Engineer: The target is a bacterial dinitrogenase iron-molybdenum cofactor biosynthesis domain-containing protein: MKVAITSTGDSLDSAMDPRFGRCAFFALYDTETKKVEFILNTAKTAEEGAGPAAVQIVAPHQVVKIISGDFGVKIKSLLTDLKIQMIVMKQEKTIKEIIDLLNQQV

The starting design is a 77-residue minibinder: QTVYFSVELGGLEYIIAMPLEELAELLNADISDDAIDEALVEELLRQSPELLRRAVRRNARQIRRNARRALRRARRQ

Backbone model:
């Protein structure tokens, strides 16, 4: 399955970006292959509607879970309708540390 | 109405969406929109839907106590 993590950069050492719609990158992690792909979030600079635009960037990658620092009310409704699990990380962590936590899930 | 709450599992905080009617059934309580306290809902619904059913069975007295406490606070006007 694929998990998107909002990232400040394009490496495993990057800190998670607490912003969903205006994050710098999405880290796309495939839990089966253990591979990570980073994609630029072109919605970051949108004057309005960055959240819904970011969803349209991420959803085509067959993402079933998204990890970020917070989700707006309209984004919660949209992601619920798309059956995408929202996961909140309030602690400062790198993309690698978050992947390690995902791999420890029972 | 859809209620959102968080469940912590393995260091990760999952956001669960649940219809208000389903929540009322799980808590065996009469919960209305006007009586819903966001803090109470989060306290009562820390689990995913499946984990919530398990948690409700294991912690039924505490969940009911918290719900009754919130209802009493709302009625003290």
């Amino acid at each position: 399955m694929k998990v998107a993590i909002t990232s400040t950069g394009d490496s495993l050492d990057s800190a998670m970006d607490p912003r969903f719609g205006r994050c710098a990158f999405f880290a796309l992690y495939d839990t089966e292959t253990k591979k990570v792909e980073f994609i630029l979030n072109t919605a970051k600079t949108a004057e309005e509607g960055a959240g819904p635009a970011a969803v349209q960037i991420v959803a085509p990658h067959q993402v079933v879970k998204i990890i970020s620092g917070d989700f707006g009310v309209k984004i919660k409704s949209l992601l619920t309708d798309l059956k995408i699990q929202m996961i909140v990380m309030k602690q400062e962590k790198t993309i690698k540390e978050i992947i390690d936590l995902l791999n420890q899930q029972v | 109405q859809t209620v959102y709450f968080s469940v912590e599992l393995g260091g990760l905080e999952y956001i669960i969406a649940m219809p208000l009617e389903e929540l009322a059934e799980l808590l065996n309580a009469d919960i209305s929109d006007d009586a819903i306290d966001e803090a109470l809902v989060e306290e009562l619904l820390r689990q995913s839907p499946e984990l919530l059913r398990r948690a409700v069975r294991r912690n039924a007295r505490q969940i009911r106590r918290n719900a009754r406490r919130a209802l009493r606070r709302a009625r003290r006007q």

Where do they meet?

Analyst: The binder's second strand pairs with a target strand, E13 and I15 making backbone hydrogen bonds to target V88 and M86. Binder L12 and Y14 lie against target I87 and reach Q105, while binder Y4 and A17 meet a target helix at K76 and T80. All structures and binding effects here are inferred by computation, not observed.

Engineer: The parent is the best design so far. Does binding survive E50D+Q62E intact?

Analyst: Yes, it is predicted to stay about level, so the start remains the parent. Neither binder position holds a lasting target contact, before or after.

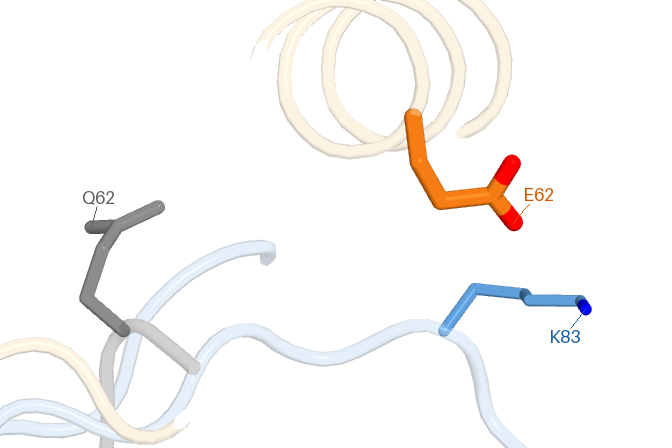
Q62E near target K83, with the old binder overlaid on the new pose, the old side chain gray, the new orange and target residues blue. Dashes in these pictures mark polar contacts in a single prediction; the text counts only contacts that most of the models share.

Engineer: Assess whether L12R+I15V damages binding.

Analyst: It does; predicted binding suffers badly, and no reliable pose emerges. Arginine brings charge beside target I87, and valine shortens the side chain covering target M86 and V88. Either could be responsible.

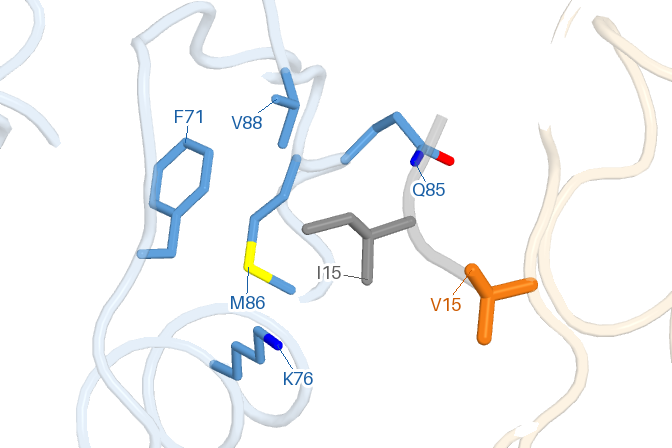
I15V overlaid on the parent's pose, near target M86 and V88.

Engineer: What is the expected effect of Y4F+E13Q?

Analyst: Essentially none is expected, and the parent stays. Phenylalanine still rests against target K76, and glutamine keeps the backbone bond to target V88, so neither the hydroxyl nor the charge seems essential here.

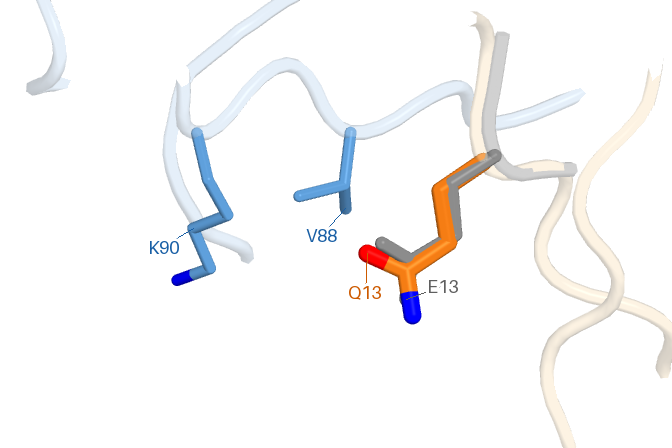
E13Q beside target V88 and K90.

Engineer: Summarise the binding consequence of the Y14F+I15V variant.

Analyst: Reduced predicted binding, with an uncertain pose. The edits remove the hydroxyl that bonds to target Q105 and trim the side chain over target V88, but their effects can't be separated.

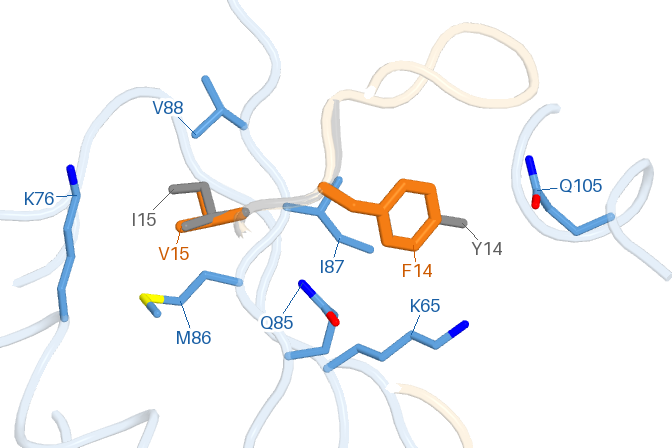
Y14F+I15V with target Q85, M86, I87, V88 and Q105.

Engineer: Does binding survive Y4S+Y14G intact?

Analyst: No, it is predicted to weaken sharply, leaving no dependable pose. The rings that cover target K76, Q85 and I87 are gone, and glycine may also loosen the binder's pairing strand.

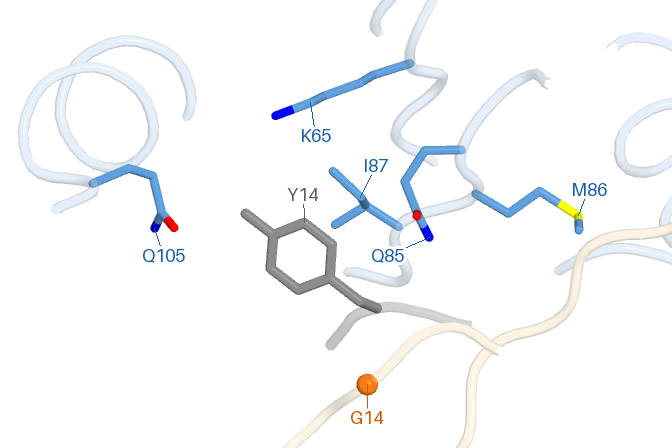
Y14G overlaid on the parent's pose, near target Q85, I87 and Q105.

Engineer: Assess whether G10M+E13L damages binding.

Analyst: It does; modelled binding falls steeply, and the binder's placement is unclear. Binder G10 only grazes target L101 and Q105, but its loop may need glycine's flexibility. The leucine beside target V88 could also contribute.

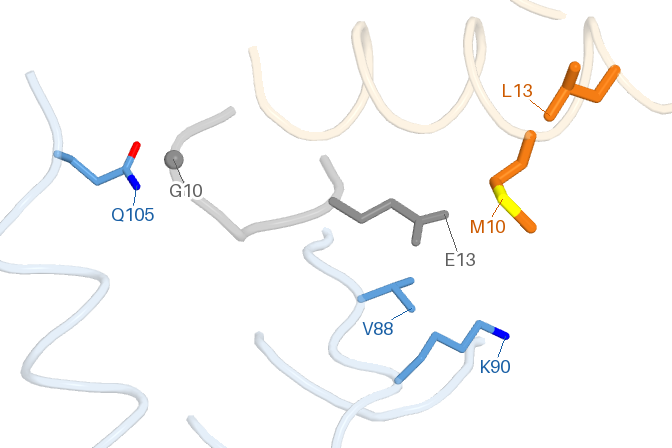
G10M+E13L overlaid on the parent's pose, near target V88, K90 and Q105.

Engineer: Briefly, what should L12N+I15N do to binding?

Analyst: It is expected to diminish it greatly, with no convincing pose. Both original side chains cover the target's hydrophobic M86, I87 and V88 stretch, where polar amides are probably costly to bury.

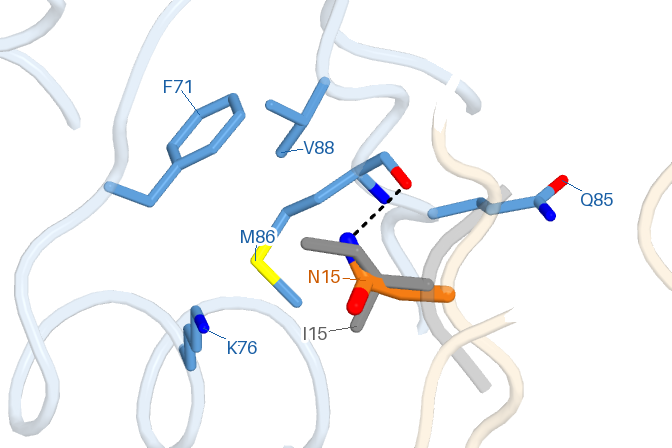
I15N with target F71, M86 and V88.

Engineer: Summarise the consequence of Y4Q+Y14S.

Analyst: Much weaker predicted binding, without a settled pose. Polar replacements apparently can't stand in for the two rings against target K76 and I87, though which loss matters more is unresolved.

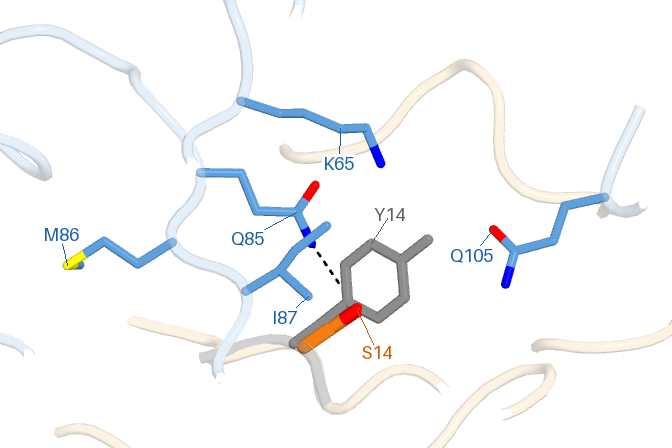
Y14S with target Q85, I87 and Q105.

Engineer: Does binding survive I15V+Q62E intact?

Analyst: Yes, it is predicted to hold, and the parent stays. Valine loses contact with target V88 but keeps the backbone bonds to target Q85 and M86, while binder E62 has no steady partner. The earlier I15V losses therefore probably involve the accompanying edits.

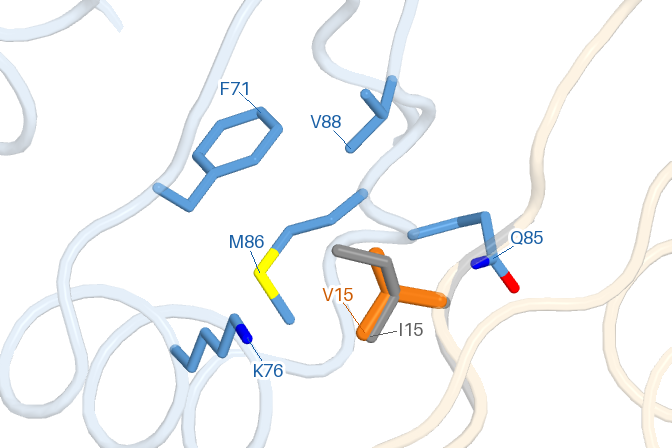
I15V with target Q85, M86 and V88.

Engineer: Assess whether E13V+Y14F damages binding.

Analyst: It doesn't; predicted binding improves greatly, and this variant becomes the parent. Valine, which favors strands, keeps the backbone bond to target V88 and offers it a nonpolar neighbor. Phenylalanine stays on target I87 but gives up target Q85 and Q105. The pose shifts, and binder Y4 now hydrogen-bonds to target T80 and the K76 backbone and touches M86. That reseating may explain the gain, though neither edit is isolated.

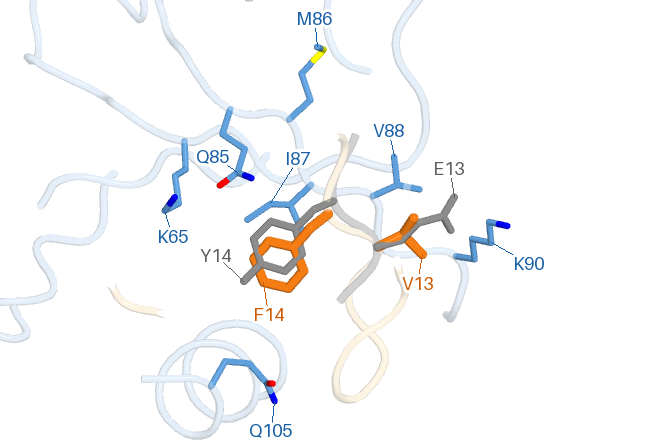
E13V+Y14F with target Q85, I87, V88 and Q105.

Engineer: What is the expected effect of A17Y+Q47S on this parent?

Analyst: Binding is expected to drop sharply, with no trustworthy pose. Binder A17 only brushes target T80, as binder Q47 does target K65 and Q85. Tyrosine may crowd the interface, or serine may weaken the binder's second helix.

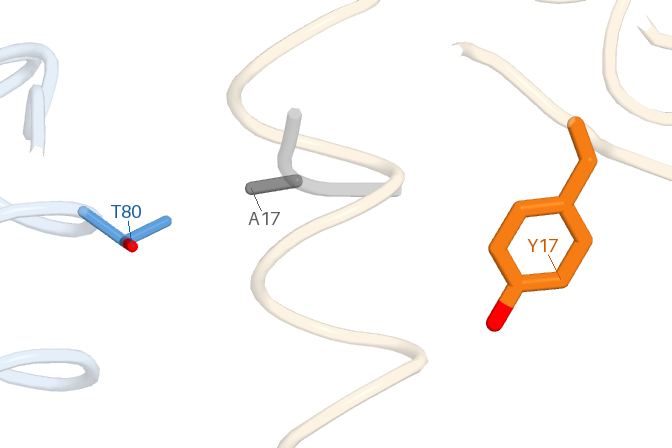
A17Y overlaid on the parent's pose, beside target T80.

Engineer: Summarise the binding consequence of F14Y+E50D.

Analyst: Greatly reduced binding is predicted. Binder E50 touches target M1 and V106 and forms a salt bridge with K65, and the shorter aspartate keeps none of this here. Tyrosine regains target Q85, but the pose moves and binder Y4 loses both hydrogen bonds. Either set of losses could matter.

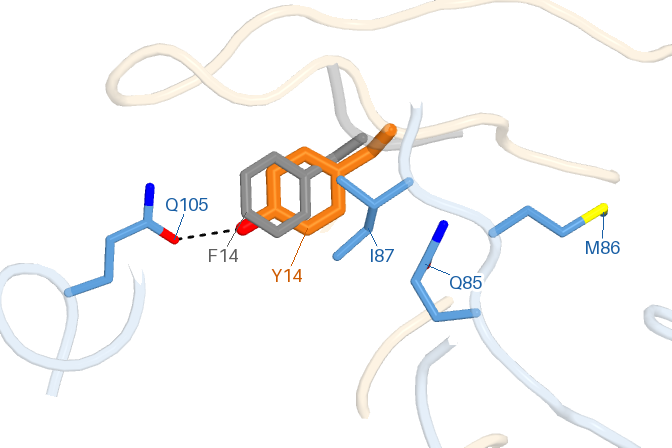
F14Y with target Q85, I87 and Q105.

Engineer: Does binding survive G11V+V13L intact?

Analyst: No, modelled binding weakens severely, and the pose is unresolved. Binder G11 only skims target V88 and M89, but valine could strain its loop. Once again a glycine edit accompanies leucine at 13, so the cause is ambiguous.

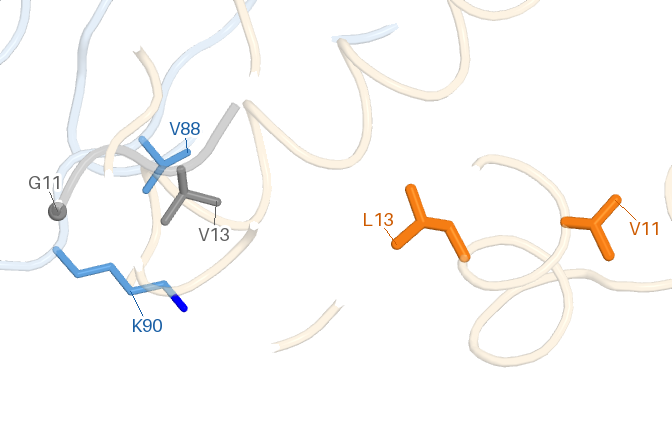
G11V+V13L overlaid on the parent's pose, near target V88 and K90.

Engineer: Assess whether Y4H+F14Y damages binding.

Analyst: It does; predicted binding suffers heavily. Histidine still bonds to target T80, but not to the K76 backbone. Tyrosine bonds to target Q105, yet the pose shifts and binder L12 leaves target L101 and L102. The new contacts apparently don't repay those losses.

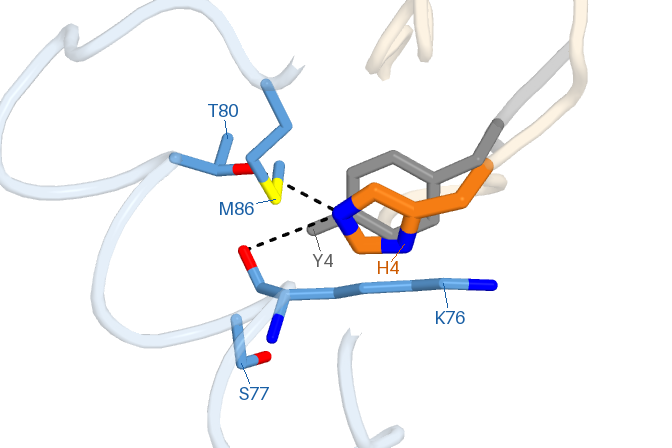
Y4H with target K76, S77, T80 and M86.

Engineer: In short, what is expected of F14Y+L52S?

Analyst: Little change in binding is expected, and the parent stays. Tyrosine keeps the contact with target I87, while binder position 52 trades packing against target V106 for a backbone bond to Q105. Tyrosine at 14 is thus tolerable in some settings, perhaps because that bond steadies the pose.

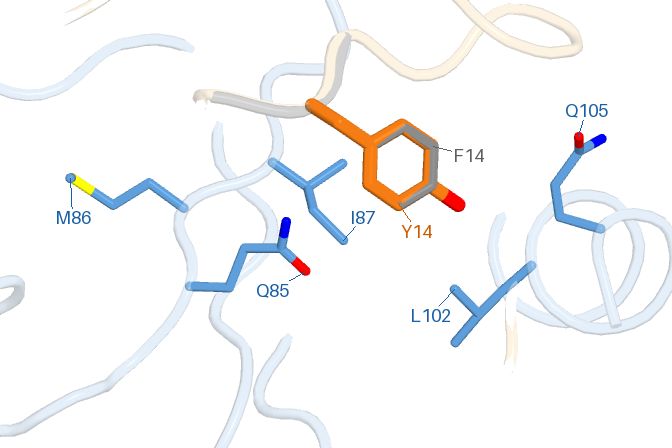
F14Y with target I87, L102 and Q105.

Engineer: Summarise the consequence of E50D+L52A.

Analyst: Enhanced predicted binding, making this variant the parent. Alanine keeps contact with target V106 and adds a backbone bond to Q105. Aspartate loses target V106 but this time retains M1 and the K65 salt bridge. Elsewhere, binder F14 and I15 regain contacts with target Q85. A smaller residue at 52 may let the loop approach more closely, though the edits aren't separated.

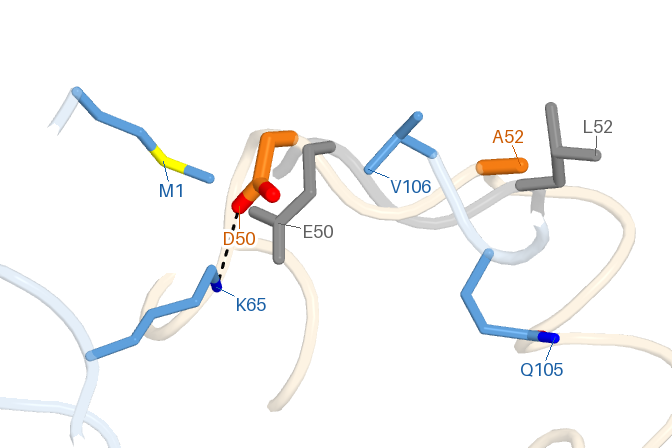
E50D+L52A with target M1, K65, Q105 and V106.

Engineer: Does binding survive F14Q+I15T intact?

Analyst: No, it is predicted to weaken. Glutamine keeps target I87 but loses Q85. Threonine adds a hydrogen bond to the target M86 backbone, yet loses the V88 contact and the bond to Q85. Polar side chains seem a poorer match for this strand.

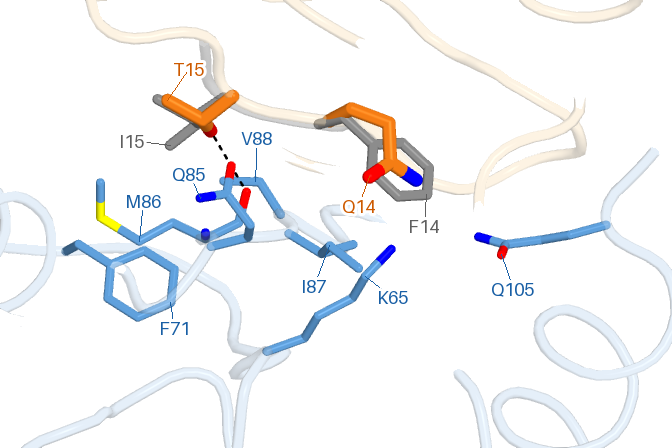
F14Q+I15T with target Q85, M86, I87 and V88.

Engineer: Assess whether F14Y+I15V damages binding.

Analyst: It does; computed binding is far weaker. Tyrosine still covers target Q85 and I87, but valine no longer reaches V88. The pose shifts and binder Y4 loses both hydrogen bonds, echoing the first F14Y variant and suggesting that the added hydroxyl can favor a poorer seating.

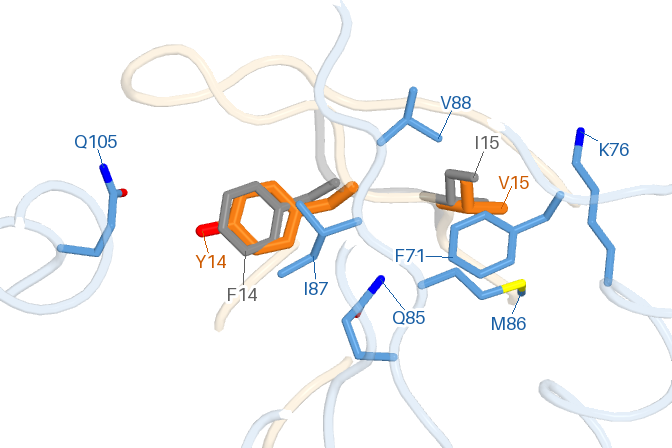
F14Y+I15V with target K76, Q85, I87 and V88.

Engineer: What is the expected effect of L9Q+V13F?

Analyst: Next to none is expected, so the parent stays. Glutamine swaps packing against target Q105 for a hydrogen bond. Phenylalanine keeps target V88 and reaches K90, so bulk can fit at 13. Lost contacts with target Q85 and V106 may offset the gains.

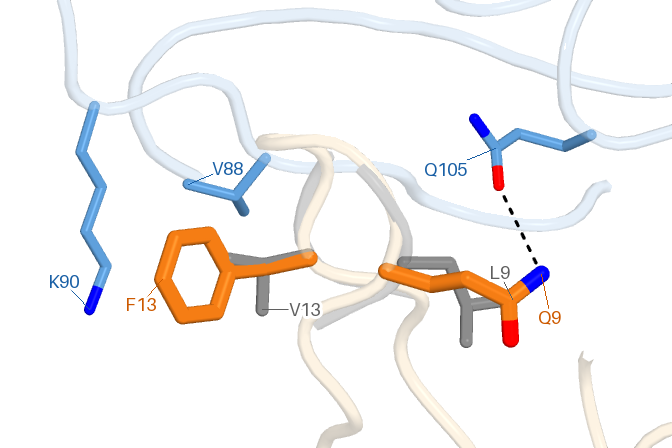
L9Q+V13F with target V88, K90 and Q105.

Engineer: Which design is best overall?

Analyst: The one carrying E13V+Y14F+E50D+L52A, predicted to bind far better than the start and with a confidently modelled interface: QTVYFSVELGGLVFIIAMPLEELAELLNADISDDAIDEALVEELLRQSPDLARRAVRRNARQIRRNARRALRRARRQ

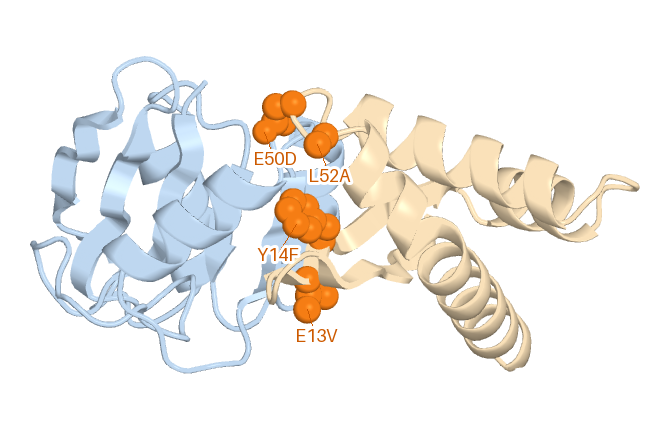
The final complex, with the target pale blue, the binder pale orange and the side chains changed from the start as orange spheres.

Engineer: What does this target want from a binder?

Analyst: The predictions favor a strand that pairs with target M86 and V88 through the backbone of binder positions 15 and 13, and carries nonpolar side chains. That means leucine at 12 against target I87, M89, L101 and L102, valine or possibly phenylalanine at 13, phenylalanine at 14 and isoleucine at 15.

They also favor tyrosine at binder position 4, bonding to target K76 and T80. In the binder's later loop, they prefer an acid at 50 that reaches target K65 and a small residue at 52 whose backbone meets target Q105.

They disfavor polar or charged replacements at 12 and 15 and losing the ring at 14, and usually disfavor restoring tyrosine there. Replacing the glycines at 10 and 11 or adding bulk at 17 also looks risky, although all these warnings rest on paired edits.